The target is a response regulator receiver domain-containing protein from Pedobacter.

Target sequence: MEKVEILVVGCNPEILAVILRLINANEQWNATGAASYAETIDFLQSGTYSLLLLGAGLAEDEETGLRDFASANFPDLKIVDHFGGGSGLLFAEIYQALT

Starting antibody Fv, numbered sequentially along each chain: VH: QVQLVQSGAELKKPGSSVKVSCKASGYDFTRAVMNWVKQAPGQGLEWIGRIFLGSGYTHYNQDFKDKATLTVDKSTNTAYMELSSLRSEDTAVYYCARRRRGGREDWGQGTLVTVSS VL: DIQMTQSPSTLSASVGDRVTITCKASENIDYDLSWYQQKPGKAPKLLIYGASSLHTGVPSRFSGSGSGTDFTLTISSLQPDDFATYYCGQSWSSNQTFGQGTKVEVK

The two are predicted to dock like this:
Amino acid sequence: MEKVEILVVGCNPEILAVILRLINANEQWNATGAASYAETIDFLQSGTYSLLLLGAGLAEDEETGLRDFASANFPDLKIVDHFGGGSGLLFAEIYQALT
Amino acid sequence: QVQLVQSGAELKKPGSSVKVSCKASGYDFTRAVMNWVKQAPGQGLEWIGRIFLGSGYTHYNQDFKDKATLTVDKSTNTAYMELSSLRSEDTAVYYCARRRRGGREDWGQGTLVTVSS
Amino acid sequence: DIQMTQSPSTLSASVGDRVTITCKASENIDYDLSWYQQKPGKAPKLLIYGASSLHTGVPSRFSGSGSGTDFTLTISSLQPDDFATYYCGQSWSSNQTFGQGTKVEVK
């Protein structure tokens, strides 16, 4: 069974690790973490993802640039804000984007 | 700049209903989650539920599932909470609290709802 | 539901004091803890999110620490503006919960 590939952007490494662990606990999901704008671009260009989850830490112009790049180059990629919180918000954010 | 402005105080009779509004400005309305919180007189904070302002998807505290209904009007950038079948224990200040990307959060000024026979 | 227990319930302090408030979660919430300040007749104000991240405009005398179940809010040098009630809140589970509050009052 193919897993849903989720790219998670978060510039705080401790919080990013928690998000990755929570997502990867679901057998149908696989999370890859990017800690910067540049790393996110690199992953998008080298892998294939169903969902881009935007966490904290990107500057406003970086976040806008990332959304523009992803929308233009990956029209099937779902782009979702992570509003903080653990399983209570995180899973709802992912489920809504995938349905 | 970033503001949540709630509707004014309400004096209601038991058995009636009330609809509290929360108008948002200073941020892309749909890229947020609106939480609603109750604070009874002299008490702490109690979470009522949340609504995703983009999708309209809701989560409710089990204790409020039959009491509160959360809605959104994207055309006016306004979230609503309706409380039904009001009782004296529903007397409280009700807050909206907007959570944005990364866990940032701002609160409305509160709406006092008084239920009195 | 995840219960949040704050200590102390009330704290008497003087301007310039170092103030420490603790919050204990009934189960692991990793870093998903926020601290709020509330003054009488006013809405709560977010101080700290993600256990230790300072919200925009919050003075650097406020700091948060901890993870898992044990969390601390510290005010390094209490100012007159800091007399208020403080709440912790978790967003780890879908049902958000708050501590009962800690009132910081003038000695």

All structures and outcomes here are computed, with binding judged by scoring predicted interfaces rather than by measurement.

The first step combines heavy-chain R50K with light-chain D30W. Heavy-chain Arg50 rests against the target's Leu89, while light-chain Asp30 touches target Val18 and forms a salt bridge with Arg21. The predicted effect is strongly negative, so the starting design remains the baseline. Lys50 keeps the Leu89 contact and hydrogen-bonds to the target's Gly88 backbone. Trp30 lies against Val18 and Arg21 but cannot form the salt bridge. Losing that charge pair may matter, though either swap could be responsible.

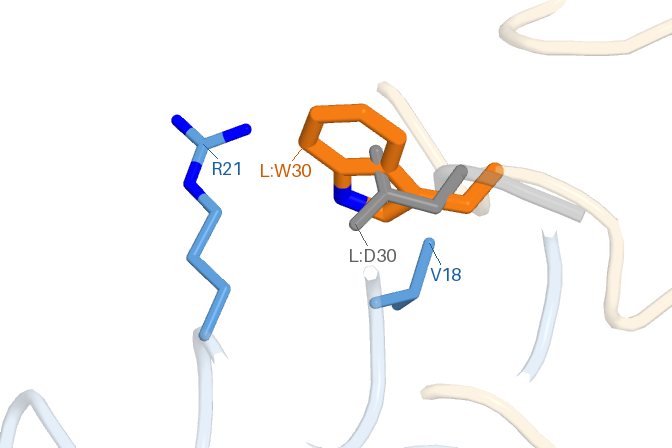
Light-chain D30W beside target Val18 and Arg21, with the old side chain in gray, the new one in orange and target residues in blue. Each close-up shows one of several predicted models, with close polar atoms joined by dashes; the text counts only contacts that most of the models share.

Next comes heavy-chain G102D in CDR-H3, where the glycine makes a backbone-to-backbone hydrogen bond with target His82. The variant is far inferior by the score and is dropped. Asp102 finds no stable partner, and light-chain Tyr31 loses target Val18, although heavy-chain Phe52 picks up target Glu93. Glycine probably permits a backbone shape or a close approach that aspartate cannot manage.

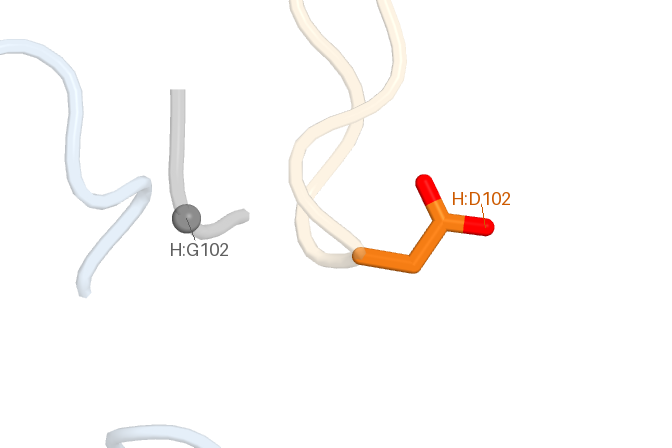
Heavy-chain G102D, with the old binder overlaid on the new pose and no target residue near enough to draw.

The third step is heavy-chain R31T/H59R. Arg31 in CDR-H1 forms salt bridges with the target's Glu63 and Asp81, while sitting near the like-charged Arg67. His59 in CDR-H2 only grazes target Gly88 and Ala92. The pair is expected to reduce affinity sharply, and the baseline stands. The modelled pose is too uncertain to assign new contacts. Removing two salt bridges is a plausible cause, but H59R may also contribute.

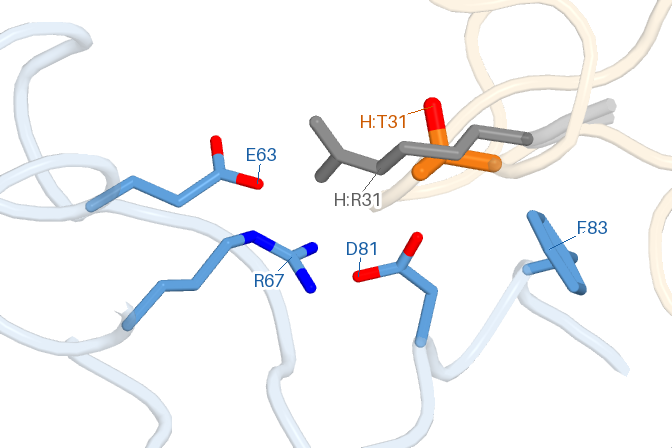
Heavy-chain R31T with target Glu63, Arg67, Asp81 and Phe83.

Heavy-chain G103D changes a CDR-H3 glycine that lightly touches target Phe83 and Gly84. Its predicted effect is negative, and Gly103 stays. The aspartate does pack against Gly84, but it gains no charged partner. Pressing a carboxylate against this glycine-rich target loop may cost more in lost hydration than the contact returns.

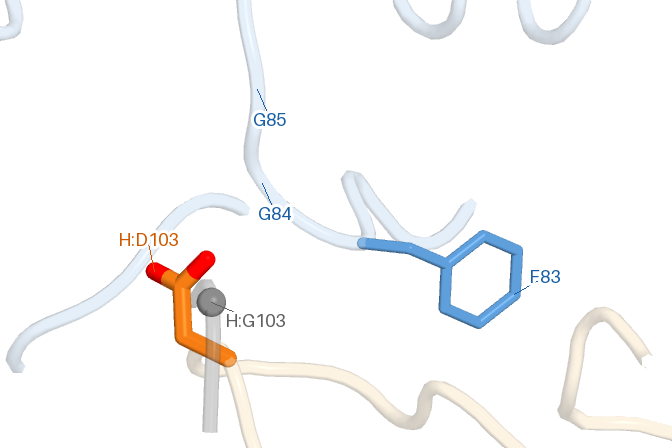
Heavy-chain G103D next to target Phe83, Gly84 and Gly85.

Light-chain S94E alters a CDR-L3 serine that just brushes target Gly88. This design is superior by the score and becomes the baseline. Glu94 makes no more contact than serine did, but heavy-chain Arg99 gains a hydrogen bond to the target's Phe83 backbone. The benefit may be indirect, through how the loops settle, since the glutamate's own contacts don't explain it.

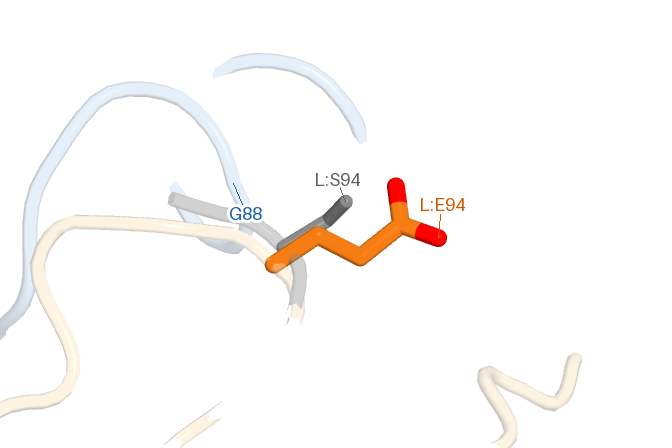
Light-chain S94E near target Gly88.

With Glu94 in place, the next swap is heavy-chain A32P, at a CDR-H1 alanine in marginal contact with target Phe83. A large reduction in affinity is expected, so it is discarded. Proline touches Phe83 just as lightly, and the differences appear elsewhere in the heavy chain. Phe52 trades target Leu89 for Glu93, Arg99 loses its bond to the Phe83 backbone, and Arg101 no longer packs against target Gly55. Proline's constrained backbone likely shifts CDR-H1 and the loops beside it.

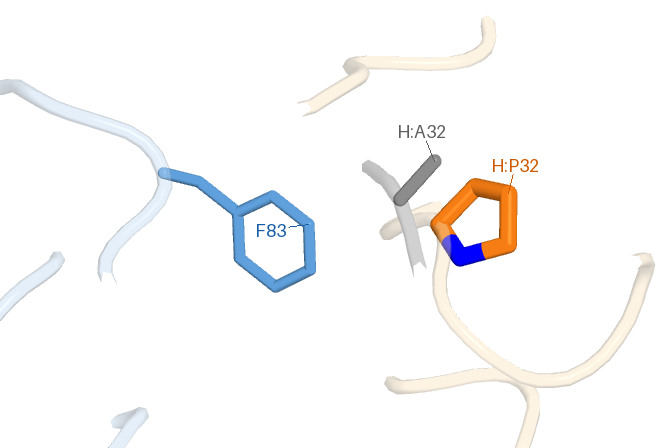
Heavy-chain A32P beside target Phe83.

Heavy-chain S55P replaces a CDR-H2 serine that hydrogen-bonds to target Gln96. By the score it is inferior, and the serine is retained. Pro55 rests against Gln96 without the hydrogen bond, and light-chain Tyr31 loses target Ile15. Proline has neither a hydroxyl nor a backbone NH, so it is probably a poor partner for the glutamine, and it may also strain the turn.

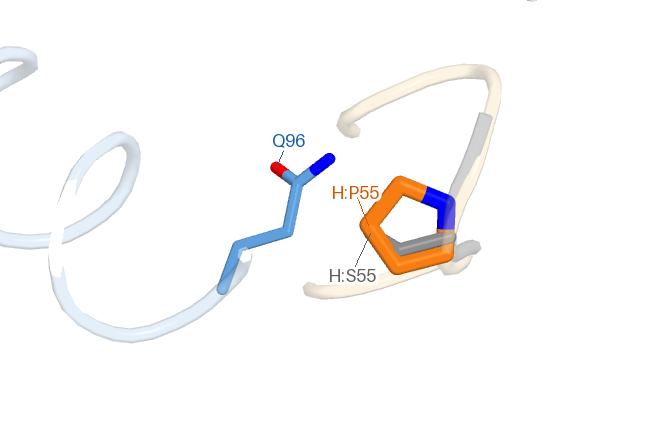
Heavy-chain S55P with target Gln96.

In the same loop, heavy-chain F52V swaps out a ring that lies against the target's Phe83, Leu89, Ala92 and Gln96. The predicted effect is negative and large, leaving the baseline unchanged. Valine manages only a faint contact with Phe83. Heavy-chain Gly103 also loses a backbone hydrogen bond to Phe83, and light-chain Tyr31 loses target Ile15. Valine is hydrophobic but apparently too short to span this mostly nonpolar patch.

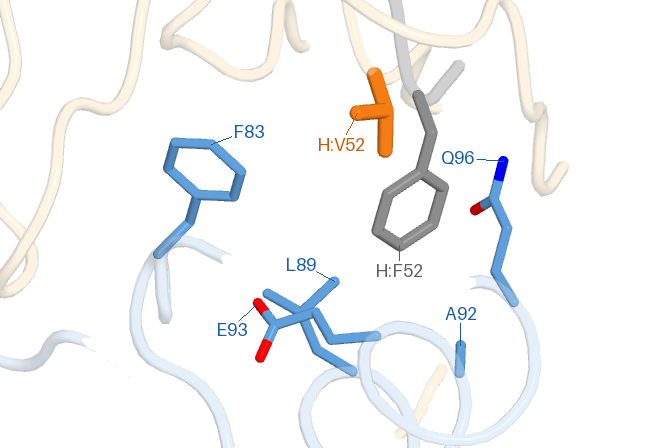
Heavy-chain F52V among target Phe83, Leu89, Ala92, Glu93 and Gln96.

Step nine is heavy-chain R50K/S55R, changing the arginine against target Leu89 and the serine bonded to target Gln96. The combination is expected to reduce affinity greatly and is not kept. Lys50 again touches Leu89 and bonds to the target's Gly88 backbone, while Arg55 packs against Gln96 and bonds to its backbone. Heavy-chain Val33 gains Leu89 and light-chain Glu94 settles against Gly88, but heavy-chain Arg101 loses its packing on target Gly55. These mostly added contacts don't account for the outcome. Both designs containing R50K fare badly, which casts suspicion on lysine, although it is never tested alone.

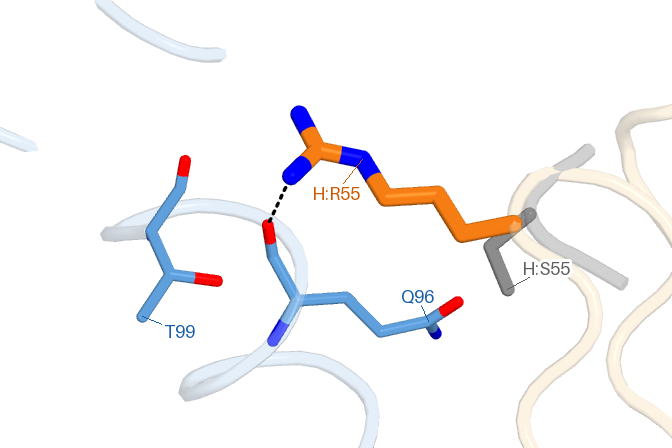
Heavy-chain S55R with target Gln96 and Thr99.

Light-chain Y31R concerns a CDR-L1 tyrosine that hydrogen-bonds to target Glu14 and packs against Glu14, Ile15 and Val18. The result is much inferior by the score, so tyrosine stays. Arginine could in principle pair with Glu14, yet it holds no lasting contact. Light-chain Asp30 loses Val18, heavy-chain Gly102 loses its bond to target His82, and heavy-chain Arg101 loses its packing on target Gly55. Small gains at target Glu93 and Gly88 do not compensate. This helix seems to need the ring's flat surface more than a complementary charge.

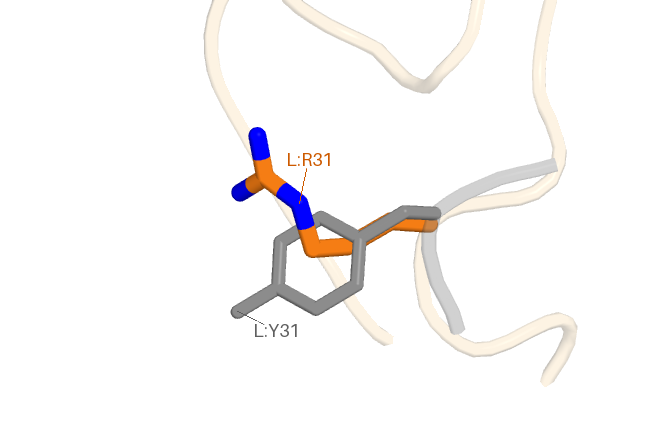
Light-chain Y31R, with the old binder superimposed on the new pose and no target residue within drawing range.

One position along is light-chain D32S, where the baseline's aspartate packs against target Gly85. The swap is expected to enhance affinity and is carried forward. Ser32 keeps that contact and hydrogen-bonds to the target's Gly86 backbone, a bond that aspartate made in the starting design but lacks in the Glu94 baseline. Heavy-chain Arg99 also gains target Leu89. A small neutral hydroxyl probably suits this exposed backbone because it can bond without burying a charge.

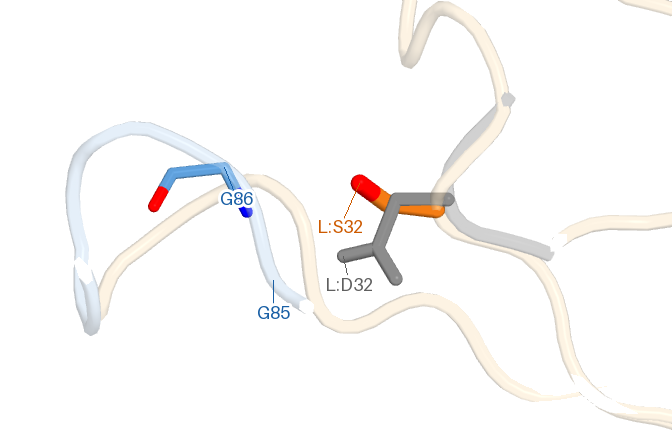
Light-chain D32S against target Gly85 and Gly86.

On the baseline carrying light-chain Glu94 and Ser32, heavy-chain A32G trims the alanine that grazes target Phe83. The predicted effect is negative, and alanine is kept. Glycine has the same marginal contact, so the contacts offer no explanation. Together with the proline result, this suggests that alanine supports the loop's shape, with glycine too flexible and proline too restrictive.

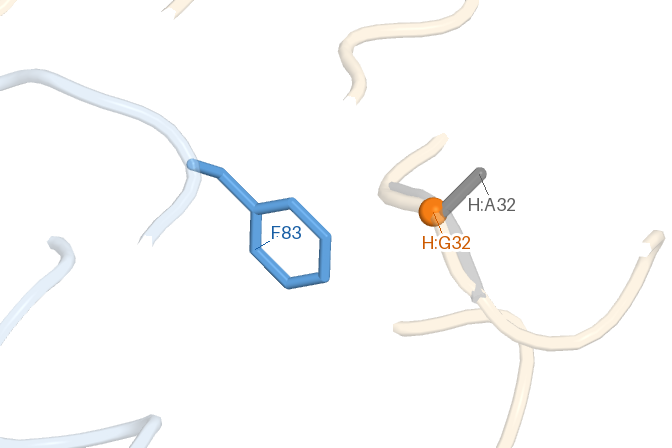
Heavy-chain A32G near target Phe83.

Heavy-chain R99L replaces a CDR-H3 arginine that bonds to the target's Phe83 backbone and packs against Phe83 and Leu89. Affinity is expected to fall steeply, so the swap is rejected. Leucine only skims target Phe83, Gly84 and Leu89. Heavy-chain Gly103 and light-chain Tyr31 lose their hydrogen bonds to target Phe83 and Glu14, and heavy-chain Arg101 loses its packing on target Gly55. New bonds from light-chain Ser53, Ser91 and Trp92 to target Asn12, Gly88 and Ser87, respectively, do not offset this. Even beside hydrophobic residues, the position seems to need arginine's reach and hydrogen-bonding tip.

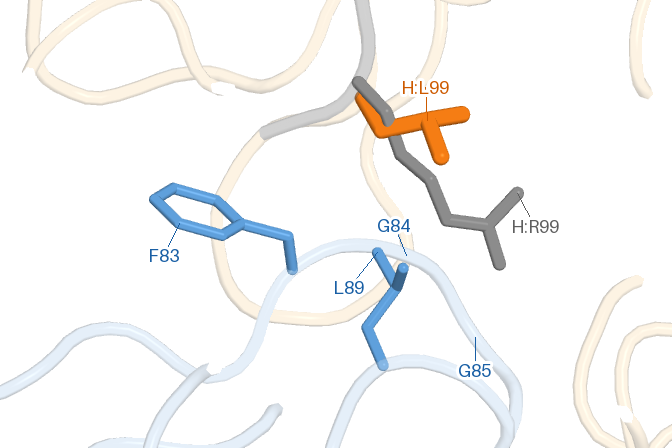
Heavy-chain R99L with target Phe83, Gly84, Gly85 and Leu89.

Light-chain S93D/N95T changes two CDR-L3 residues. Ser93 is at the edge of contact with target Gly88, and Asn95 has no consistent target contact. The predicted effect is positive, and both swaps join the baseline. Asp93 lightly touches target Ser87 and Gly88, Thr95 still has no steady partner, and heavy-chain Arg99 stops packing against target Phe83 while keeping its backbone bond. The contacts do not explain the gain, and neither swap can be credited separately.

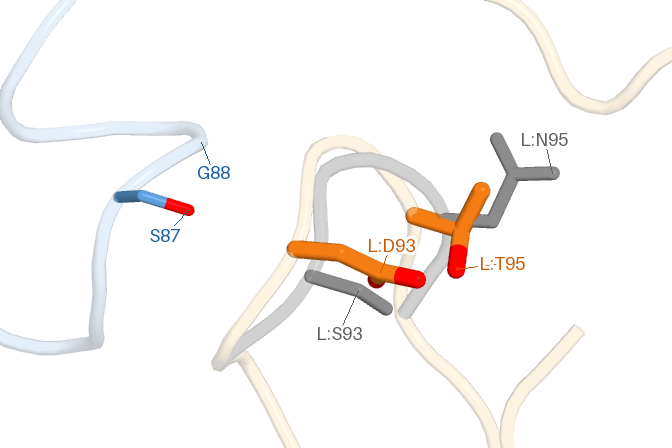
Light-chain S93D/N95T near target Ser87 and Gly88.

Another step pairs heavy-chain R31Y with light-chain D30W. Arg31 forms salt bridges with target Glu63 and Asp81 and packs against Arg67, while Asp30 touches target Val18 and pairs with Arg21. This design is inferior by the score, and neither swap is adopted. Heavy-chain Tyr31 only brushes target Asp81 and Phe83, light-chain Trp30 keeps just Val18, and heavy-chain Arg101 ends up near the like-charged target Arg67. The aromatic rings probably fail to repay the lost salt bridges, though the cost cannot be divided between the two sites.

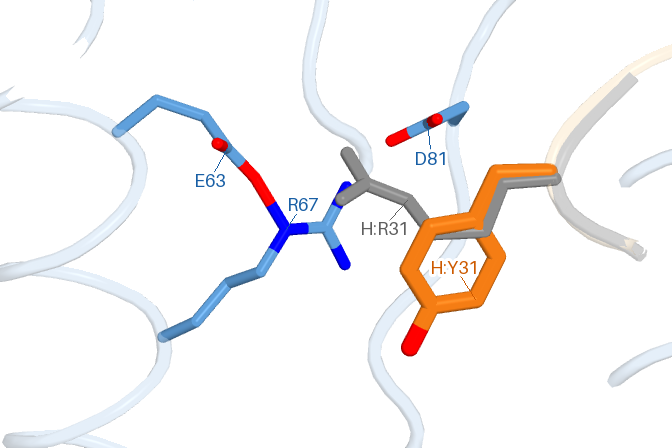
Heavy-chain R31Y with target Glu63, Arg67 and Asp81.

The best design overall carries light-chain D32S/S93D/S94E/N95T with an unchanged heavy chain. It is far superior to the start by the score, and its interface is predicted with confidence.

Final sequence: VH: QVQLVQSGAELKKPGSSVKVSCKASGYDFTRAVMNWVKQAPGQGLEWIGRIFLGSGYTHYNQDFKDKATLTVDKSTNTAYMELSSLRSEDTAVYYCARRRRGGREDWGQGTLVTVSS VL: DIQMTQSPSTLSASVGDRVTITCKASENIDYSLSWYQQKPGKAPKLLIYGASSLHTGVPSRFSGSGSGTDFTLTISSLQPDDFATYYCGQSWDETQTFGQGTKVEVK

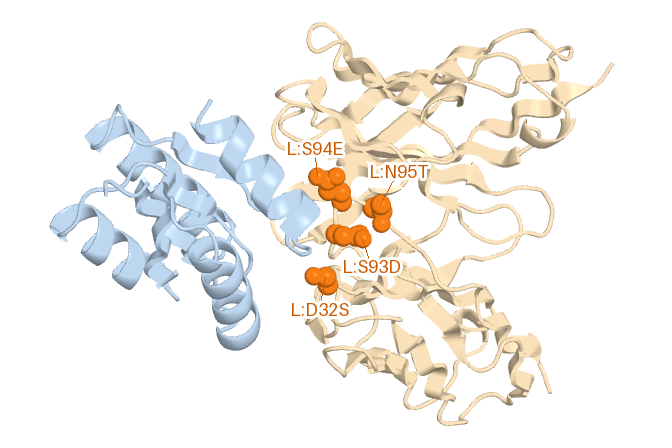
The final complex, with the target in pale blue, the binder in pale orange and side chains that differ from the start as orange spheres.

For this target, the predictions favor a close backbone fit along its His82 to Gly88 stretch. Heavy-chain Gly102 and Gly103 and light-chain Ser91 and Trp92 supply backbone hydrogen bonds there. A small neutral serine suits light-chain position 32, and a long, hydrogen-bonding arginine suits heavy-chain position 99.

On either side, the predictions favor aromatic rings. Heavy-chain Phe52 covers the target's Phe83, Leu89 and Ala92, with Arg50 also on Leu89 and with Ser55 and Tyr57 meeting Gln96. Light-chain Tyr31 and Trp92 cover the target helix from Glu14 to Leu22. Heavy-chain Arg31 and Arg101 face the target's acidic Glu63 and Asp81, and light-chain Asp30 pairs with its Arg21. These charges look worth keeping, although the evidence at heavy-chain 31 and light-chain 30 comes only from paired swaps, and Arg101 is never varied.

The predictions disfavor aspartate in place of the CDR-H3 glycines, valine at heavy-chain 52, leucine at heavy-chain 99, arginine at light-chain 31, proline at heavy-chain 32 or 55, and glycine at heavy-chain 32. They leave more freedom at light-chain positions 93 to 95, where acidic residues at 93 and 94 sit comfortably at the rim of the interface.